How can a small helical protein grip a surface that mixes exposed strand backbone, aromatic rings and scattered charges? Polar groups that lose their water need new partners, while oily patches need side chains of matching shape. Here the target is a TonB-like protein from Mucilaginibacter, and the binder has 86 residues. All structures and binding outcomes are computed, not measured.

Target: MKKNTLFIALMLLSFYGMAQKKSPFPFRGGKEHMMEFLKDSLVVSPQIMKEKATGTVVFKFTSDQLGNVTKMVLYYADDAVLVQPVIDILKKSNRKWVLPDDVKVNDYLITFTFNFNPPATANRELQKEVYNYIINRKPILFTNQAVLDLTTLLPTIVINYDLPQ

Starting binder: GRSPQAEVLMEDLERLKRKLEKVRRKIESGKKVPGPVGPILFGMADNLIARIDNAFGLSPEEREELEKAKKEAEEILEELKKLLKQ

Modelled complex:
Amino acid sequence: MKKNTLFIALMLLSFYGMAQKKSPFPFRGGKEHMMEFLKDSLVVSPQIMKEKATGTVVFKFTSDQLGNVTKMVLYYADDAVLVQPVIDILKKSNRKWVLPDDVKVNDYLITFTFNFNPPATANRELQKEVYNYIINRKPILFTNQAVLDLTTLLPTIVINYDLPQ
Amino acid sequence: GRSPQAEVLMEDLERLKRKLEKVRRKIESGKKVPGPVGPILFGMADNLIARIDNAFGLSPEEREELEKAKKEAEEILEELKKLLKQ
Repeated sequence: MKKNTLFIALMLLSFYGMAQKKSPFPFRGGKEHMMEFLKDSLVVSPQIMKEKATGTVVFKFTSDQLGNVTKMVLYYADDAVLVQPVIDILKKSNRKWVLPDDVKVNDYLITFTFNFNPPATANRELQKEVYNYIINRKPILFTNQAVLDLTTLLPTIVINYDLPQ
Repeated sequence: GRSPQAEVLMEDLERLKRKLEKVRRKIESGKKVPGPVGPILFGMADNLIARIDNAFGLSPEEREELEKAKKEAEEILEELKKLLKQ
């Protein structure tokens, strides 16, 4: 009798402690930890660096009570090449999302912007490459999305990368 | 005349301004704005500002024009944040 009661009480205390630790920001450790994690862990692909790709990517994702990312939907990308690093970092964010106590799943909108830092040896040929990239890239827009009323808007994540020398 | 890079930046600013105007009109008329529209426009504005900051090889006249354009993009971004409760 007392053994089952103690086990249930310990399980409840553990569950209660998790609820007491949630912050107003839905990421373990708060907004600044999320920003550091996403910026530091995102790997800019060699293809992005080679193409000097820049632009915006918008994803919706869903988390569960364990903080796992269970669904991802691409809403917008300025260039398809920008998408895979965002998918990869969202997968790496498993177990980091925090839901309110009365919520079993939550949806989020997150925006990534990719820019390159100006190189020390910037020149007219780079200027032409940037121009040609912008006029030729083919954005992706996921049409037919209804108005999303119950979605948490996350801060924009700015990814600045260095061009290879 | 403008360099091709400056021309594209100015055209992209004008497109951004028109998209802001559409969003403002929808909000002022009581219509709903699709959820991803705000975040998309935030990203476009941030990206345009960074492209202007990183632009190089421009005449002083082009640079002055782009700095005015950057200020306009920053104002659009701030207005969108207010309109969309950022």

Each step edits the parent, the best design so far. Edited residues belong to the binder, and the partners they touch belong to the target.

## Step 1: P36F and F56T

Pro36, in the second helix, rests against Tyr75 and Leu148. Loop residue Phe56 contacts Ala122, Leu126 and Gln127. Do these edits improve or worsen predicted binding?

Result: They worsen it greatly.

No reliable pose emerges. Threonine may cover too little of the patch, or phenylalanine may crowd position 36.

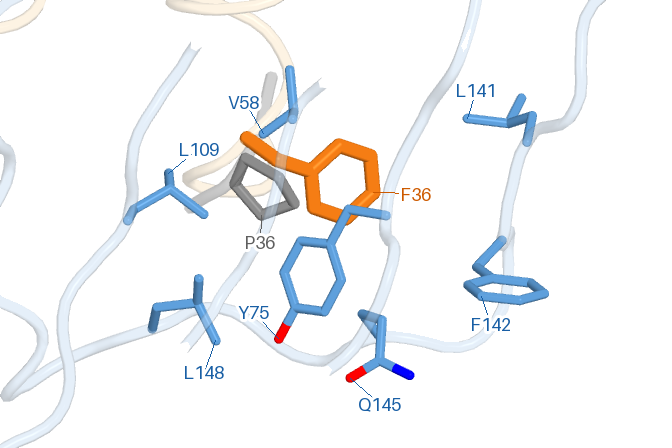
P36F near target Tyr75 and Leu148, with the old side chain gray, the new one orange and target residues blue. The close-ups each come from a single predicted structure, whose polar contacts are dashed; the discussion ignores those that don't recur across predictions.

## Step 2: P36F and G43Y

Pro36 touches Tyr75 and Leu148, while Gly43 makes a backbone hydrogen bond to Thr56. Is the modelled association less stable?

Result: Yes, far less.

The binder cannot be placed reliably. Glycine probably lets the helix approach the strand more closely than tyrosine could, though P36F may also contribute.

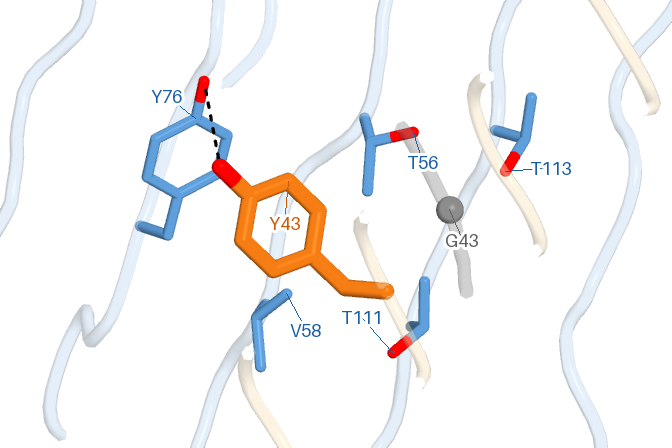
G43Y near target Thr56, Thr111 and Thr113.

## Step 3: P4R and F56N

Pro4, in the first helix, leans on Tyr131, and Phe56 covers Ala122, Leu126 and Gln127. Is this version a better predicted binder?

Result: No, a much poorer one.

Its placement is uncertain. Both edits put polar groups where rings lay, plausibly sacrificing hydrophobic contact.

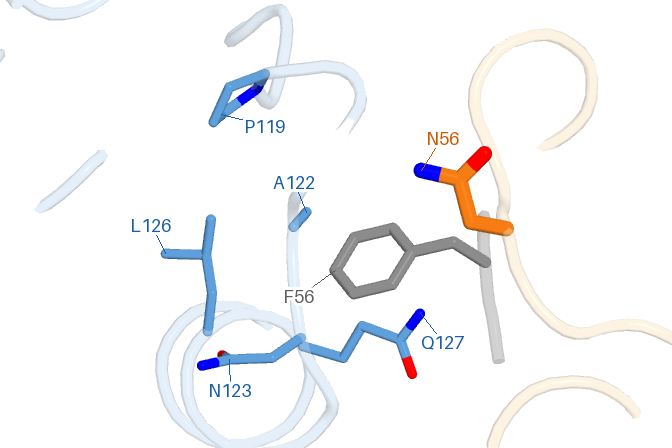
F56N near target Ala122, Leu126 and Gln127.

## Step 4: Q5K and M44F

Gln5 lies against Gln127, and Met44 against Tyr76. Is it true that this variant is predicted to bind more poorly?

Result: Yes, far more poorly.

No dependable pose is found. Lysine could repel target Arg124, or a rigid ring could fit badly where methionine flexes.

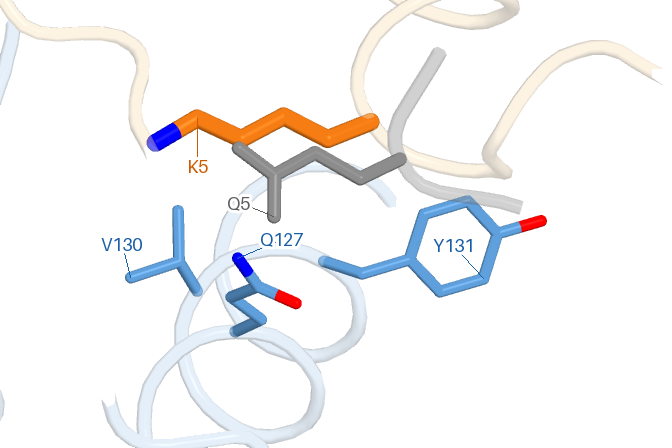
Q5K near target Gln127 and Tyr131.

## Step 5: P34L and L58F

In the binder's loops, Pro34 grazes Val147 and Leu58 grazes Gln127. Does predicted binding improve or worsen?

Result: It worsens.

The pose is unreliable, and such faint original contacts do not explain why.

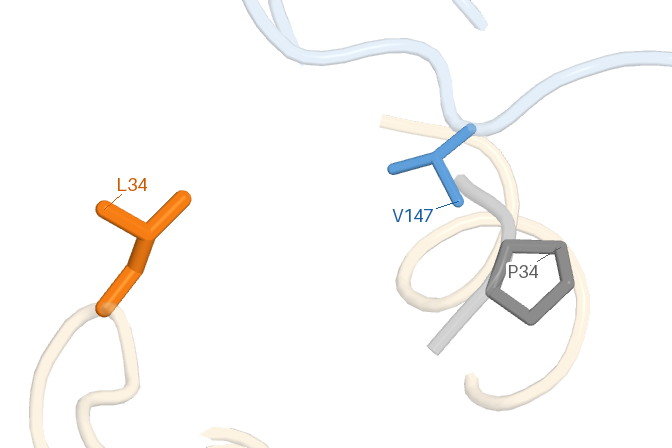
P34L near target Val147, with the variant laid onto the earlier design's pose.

## Step 6: K32R and G57F

Lys32 touches Val147, while Gly57, in another loop, hardly reaches Gln127. Do the edits destabilize the modelled association?

Result: No, it becomes more stable, and this design is the new parent.

Arg32 forms a salt bridge with Asp149. Phe57 spreads across Ala122, Asn123, Arg124 and Gln127, covering surface glycine left open. Either gain could be responsible.

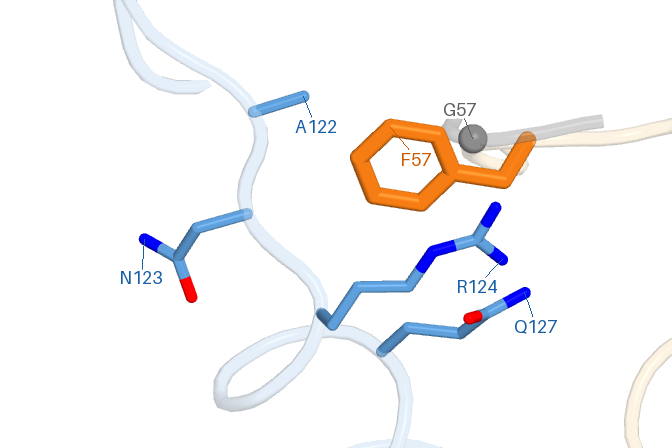
G57F near target Ala122, Asn123, Arg124 and Gln127.

## Step 7: P4M and V8A

Pro4 and Val8 both sit against Tyr131. Is this version expected to bind better than the parent?

Result: No, much worse.

Both replacements still reach Tyr131, but binder Phe56 loses Leu126. Flexible methionine and smaller alanine may seat the helix less snugly.

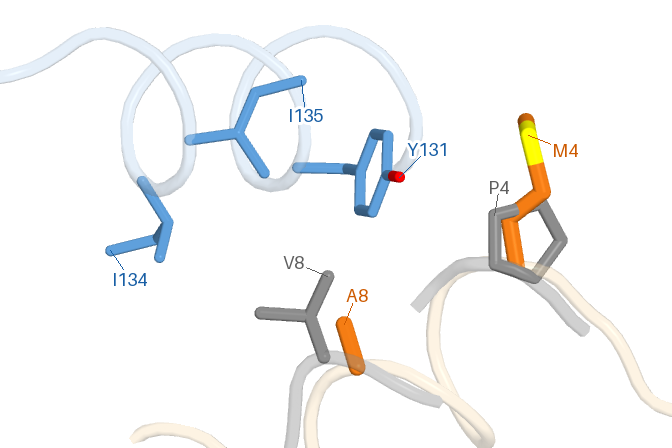
P4M and V8A near target Tyr131 and Ile134.

## Step 8: Q5E and M44H

Gln5 hydrogen-bonds to Gln127, and Met44 rests on Tyr76. Would a colleague be right to predict weaker binding?

Result: No, predicted binding strengthens, and both edits carry forward.

Glu5 forms a salt bridge with Arg124. His44 stays against Tyr76 and hydrogen-bonds to it, Asp78 and Thr56. Histidine seems suited to this polar rim, although the credit cannot be divided.

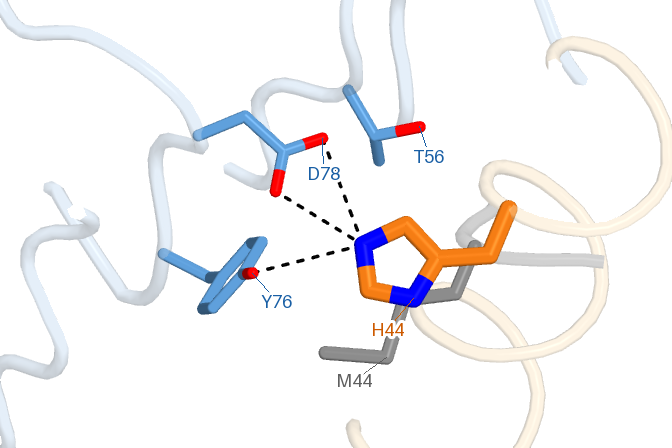
M44H near target Thr56, Tyr76 and Asp78.

## Step 9: P39F and H44F

Pro39 nestles against Leu109, and His44 bonds to Thr56, Tyr76 and Asp78. Does predicted binding improve or worsen?

Result: It worsens sharply.

No trustworthy pose remains. Phenylalanine cannot make histidine's side-chain hydrogen bonds and may be too bulky at 39.

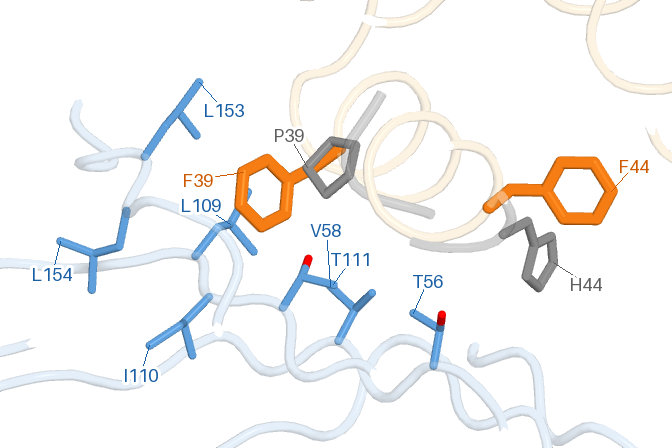
P39F and H44F near target Thr56, Val58 and Leu109.

## Step 10: E5Q and N47T

Glu5 pairs with Arg124, while Asn47 hydrogen-bonds to Gly55, Thr56, Phe114 and Asn115. Is the modelled association less stable?

Result: Yes, it is less stable.

Gln5 trades the salt bridge for a hydrogen bond to Gln127. Thr47 touches Gly55 and Thr113 but loses the hydrogen bonds, probably lacking the amide's reach.

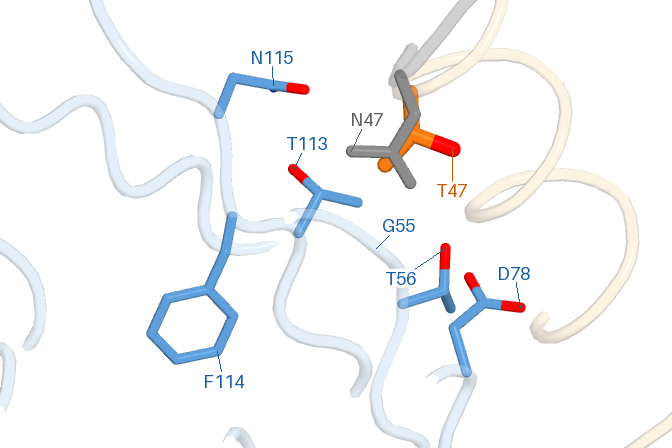
N47T near target Gly55, Thr56, Phe114 and Asn115.

## Step 11: L9K and P36V

Leu9 only brushes Gln127, and Pro36 contacts Tyr75. Is this version the better predicted binder?

Result: Yes, and it becomes the parent.

Val36 keeps Tyr75 and adds Gln145, while Lys9 has no lasting partner. Binder Pro4 gains Lys128 and Tyr131, and binder Val8 gains Ile134. Better overall seating may outweigh the loss of the salt bridge from binder Glu5.

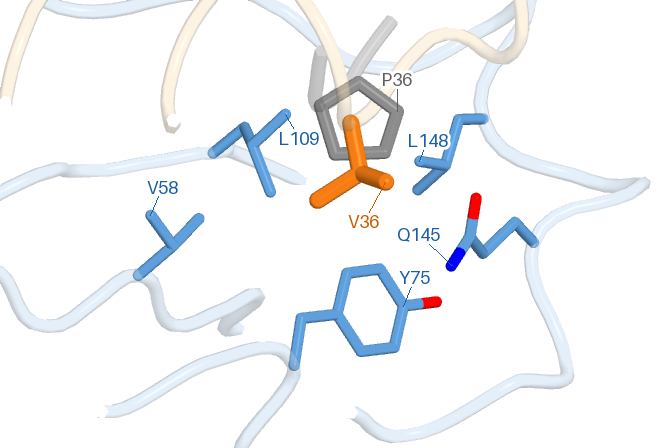
P36V near target Tyr75 and Gln145.

## Step 12: E7W and N54Y

Glu7 touches Tyr131. Asn54 contacts Asn117 and Pro118 and hydrogen-bonds to Asn160 and the Phe116 backbone. Is it true that predicted binding falls?

Result: Yes, steeply.

Trp7 finds no stable contact. Tyr54 keeps the backbone bond but loses Asn117 and Asn160, suggesting that a small amide fits better.

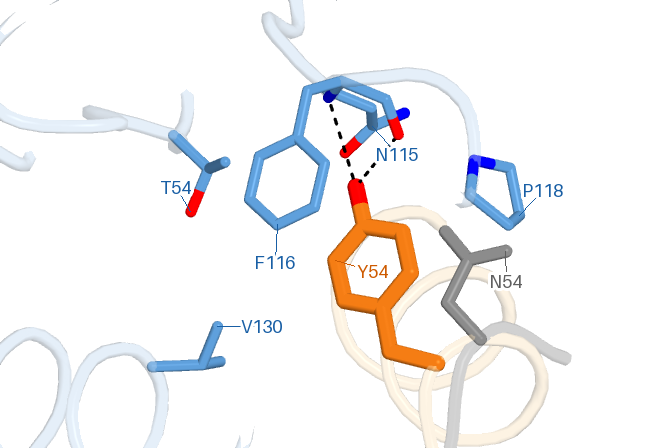
N54Y near target Phe116 and Pro118, with the old binder laid onto the new pose.

## Step 13: P4I and V36L

Pro4 meets Gln127, Lys128 and Tyr131, while Val36 meets Tyr75 and Gln145. Do the edits improve or worsen predicted binding?

Result: They worsen it greatly.

Ile4 disengages, and Leu36 exchanges Gln145 for Leu109. Binder Val8 also loses Ile134, so the larger side chains may shift the helices.

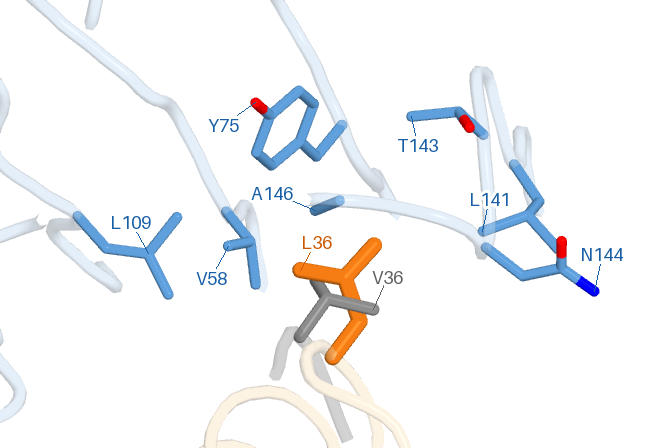
V36L near target Tyr75 and Leu109.

## Step 14: P4E and N54Y

Pro4 lies against Gln127, Lys128 and Tyr131, and Asn54 links Phe116 with Asn160. Does the modelled association lose stability?

Result: Yes, a great deal.

Glu4 makes no steady contact, despite the positive Lys128. Tyr54 reaches Val130 but again loses Asn160, which may matter more.

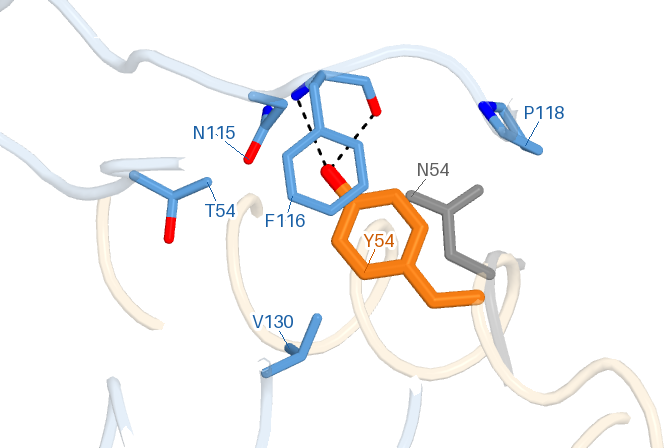
N54Y near target Phe116 and Val130, with the old binder laid onto the new pose.

## Step 15: P4I and D12Y

Pro4 contacts Gln127, Lys128 and Tyr131, whereas Asp12 just skims Ile134. Is this a better predicted binder?

Result: No, a far poorer one.

Ile4 retains only Tyr131, and Tyr12 finds no regular partner. Proline's compact ring may fit best, though it is never replaced alone.

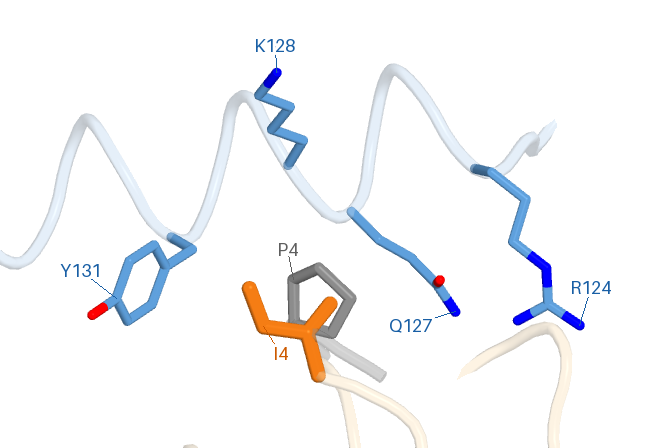
P4I near target Gln127, Lys128 and Tyr131.

## Step 16: H44F and A50V

His44 bonds to Tyr76 and Asp78, and Ala50 makes a backbone hydrogen bond to Asn115. Is a colleague right to expect poorer binding?

Result: Yes, predicted binding is much poorer.

The pose is uncertain, as with every Phe44 variant. That ring is a likely culprit, though branched valine could also crowd the strand.

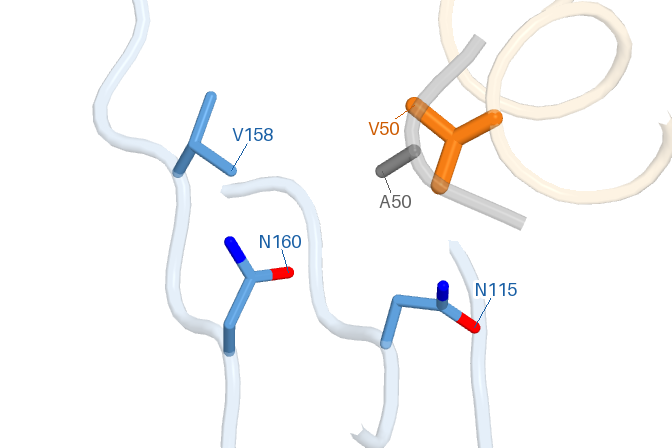
A50V near target Asn115, Val158 and Asn160.

## Step 17: S3P and D12E

Ser3 lightly touches Arg124 and Gln127, as Asp12 does Ile134. Does predicted binding improve or worsen?

Result: It worsens greatly.

Binder Arg2 and Pro3 now meet Tyr131, while binder Pro4 loses it and Glu12 has no steady partner. The new proline may reposition the start of the helix.

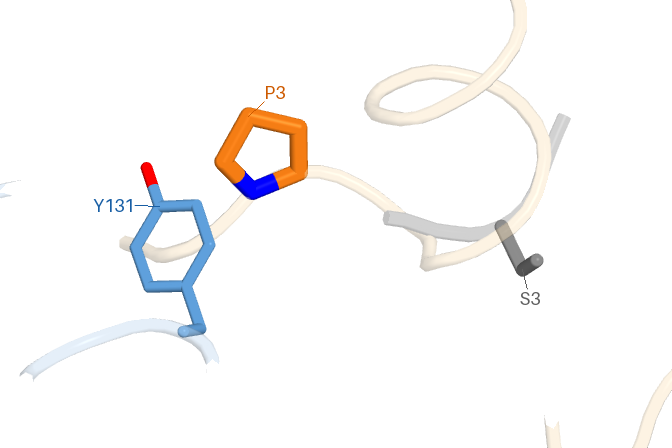
S3P near target Tyr131, with the old binder laid onto the new pose.

## What the target wants

The best design comes from step 11 and carries Q5E, L9K, K32R, P36V, M44H and G57F. Its predicted binding is far better than the starting binder's, and its interface is modelled with confidence.

Final binder: GRSPEAEVKMEDLERLKRKLEKVRRKIESGKRVPGVVGPILFGHADNLIARIDNAFFLSPEEREELEKAKKEAEEILEELKKLLKQ

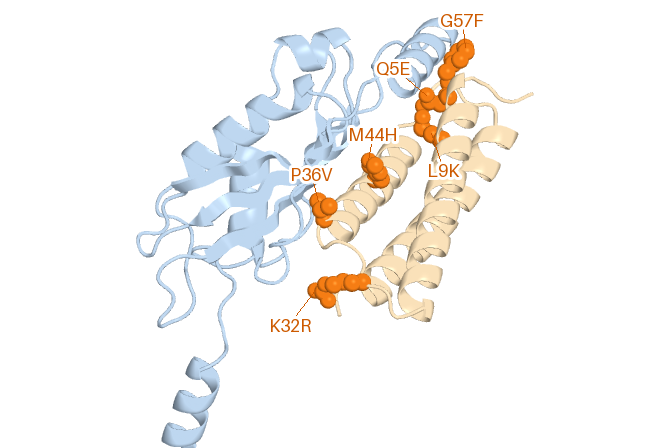
The final complex, with the target pale blue, the binder pale orange and side chains that differ from the start as orange spheres.

Because edits come in pairs, individual preferences remain inferences. Against the target's helix, the predictions favor compact binder Pro4 and Val8 on Tyr131, with aromatic Phe56 and Phe57 around Ala122 and Gln127.

Along the strands, they favor small binder residues at 36, 39, 43 and 50, and hydrogen-bonding side chains between and beyond them: His44 for target Tyr76 and Asp78, Asn47 for Thr113 and Phe114, and Asn54 for Phe116 and Asn160. At the edge, binder Arg32 complements target Asp149.

The predictions disfavor replacing binder Pro4, making position 56 small and polar, or putting phenylalanine or tyrosine at 36, 39, 43, 44 or 54. Added bulk appears welcome where it covers open surface, as at 57, and costly where the fit is already close.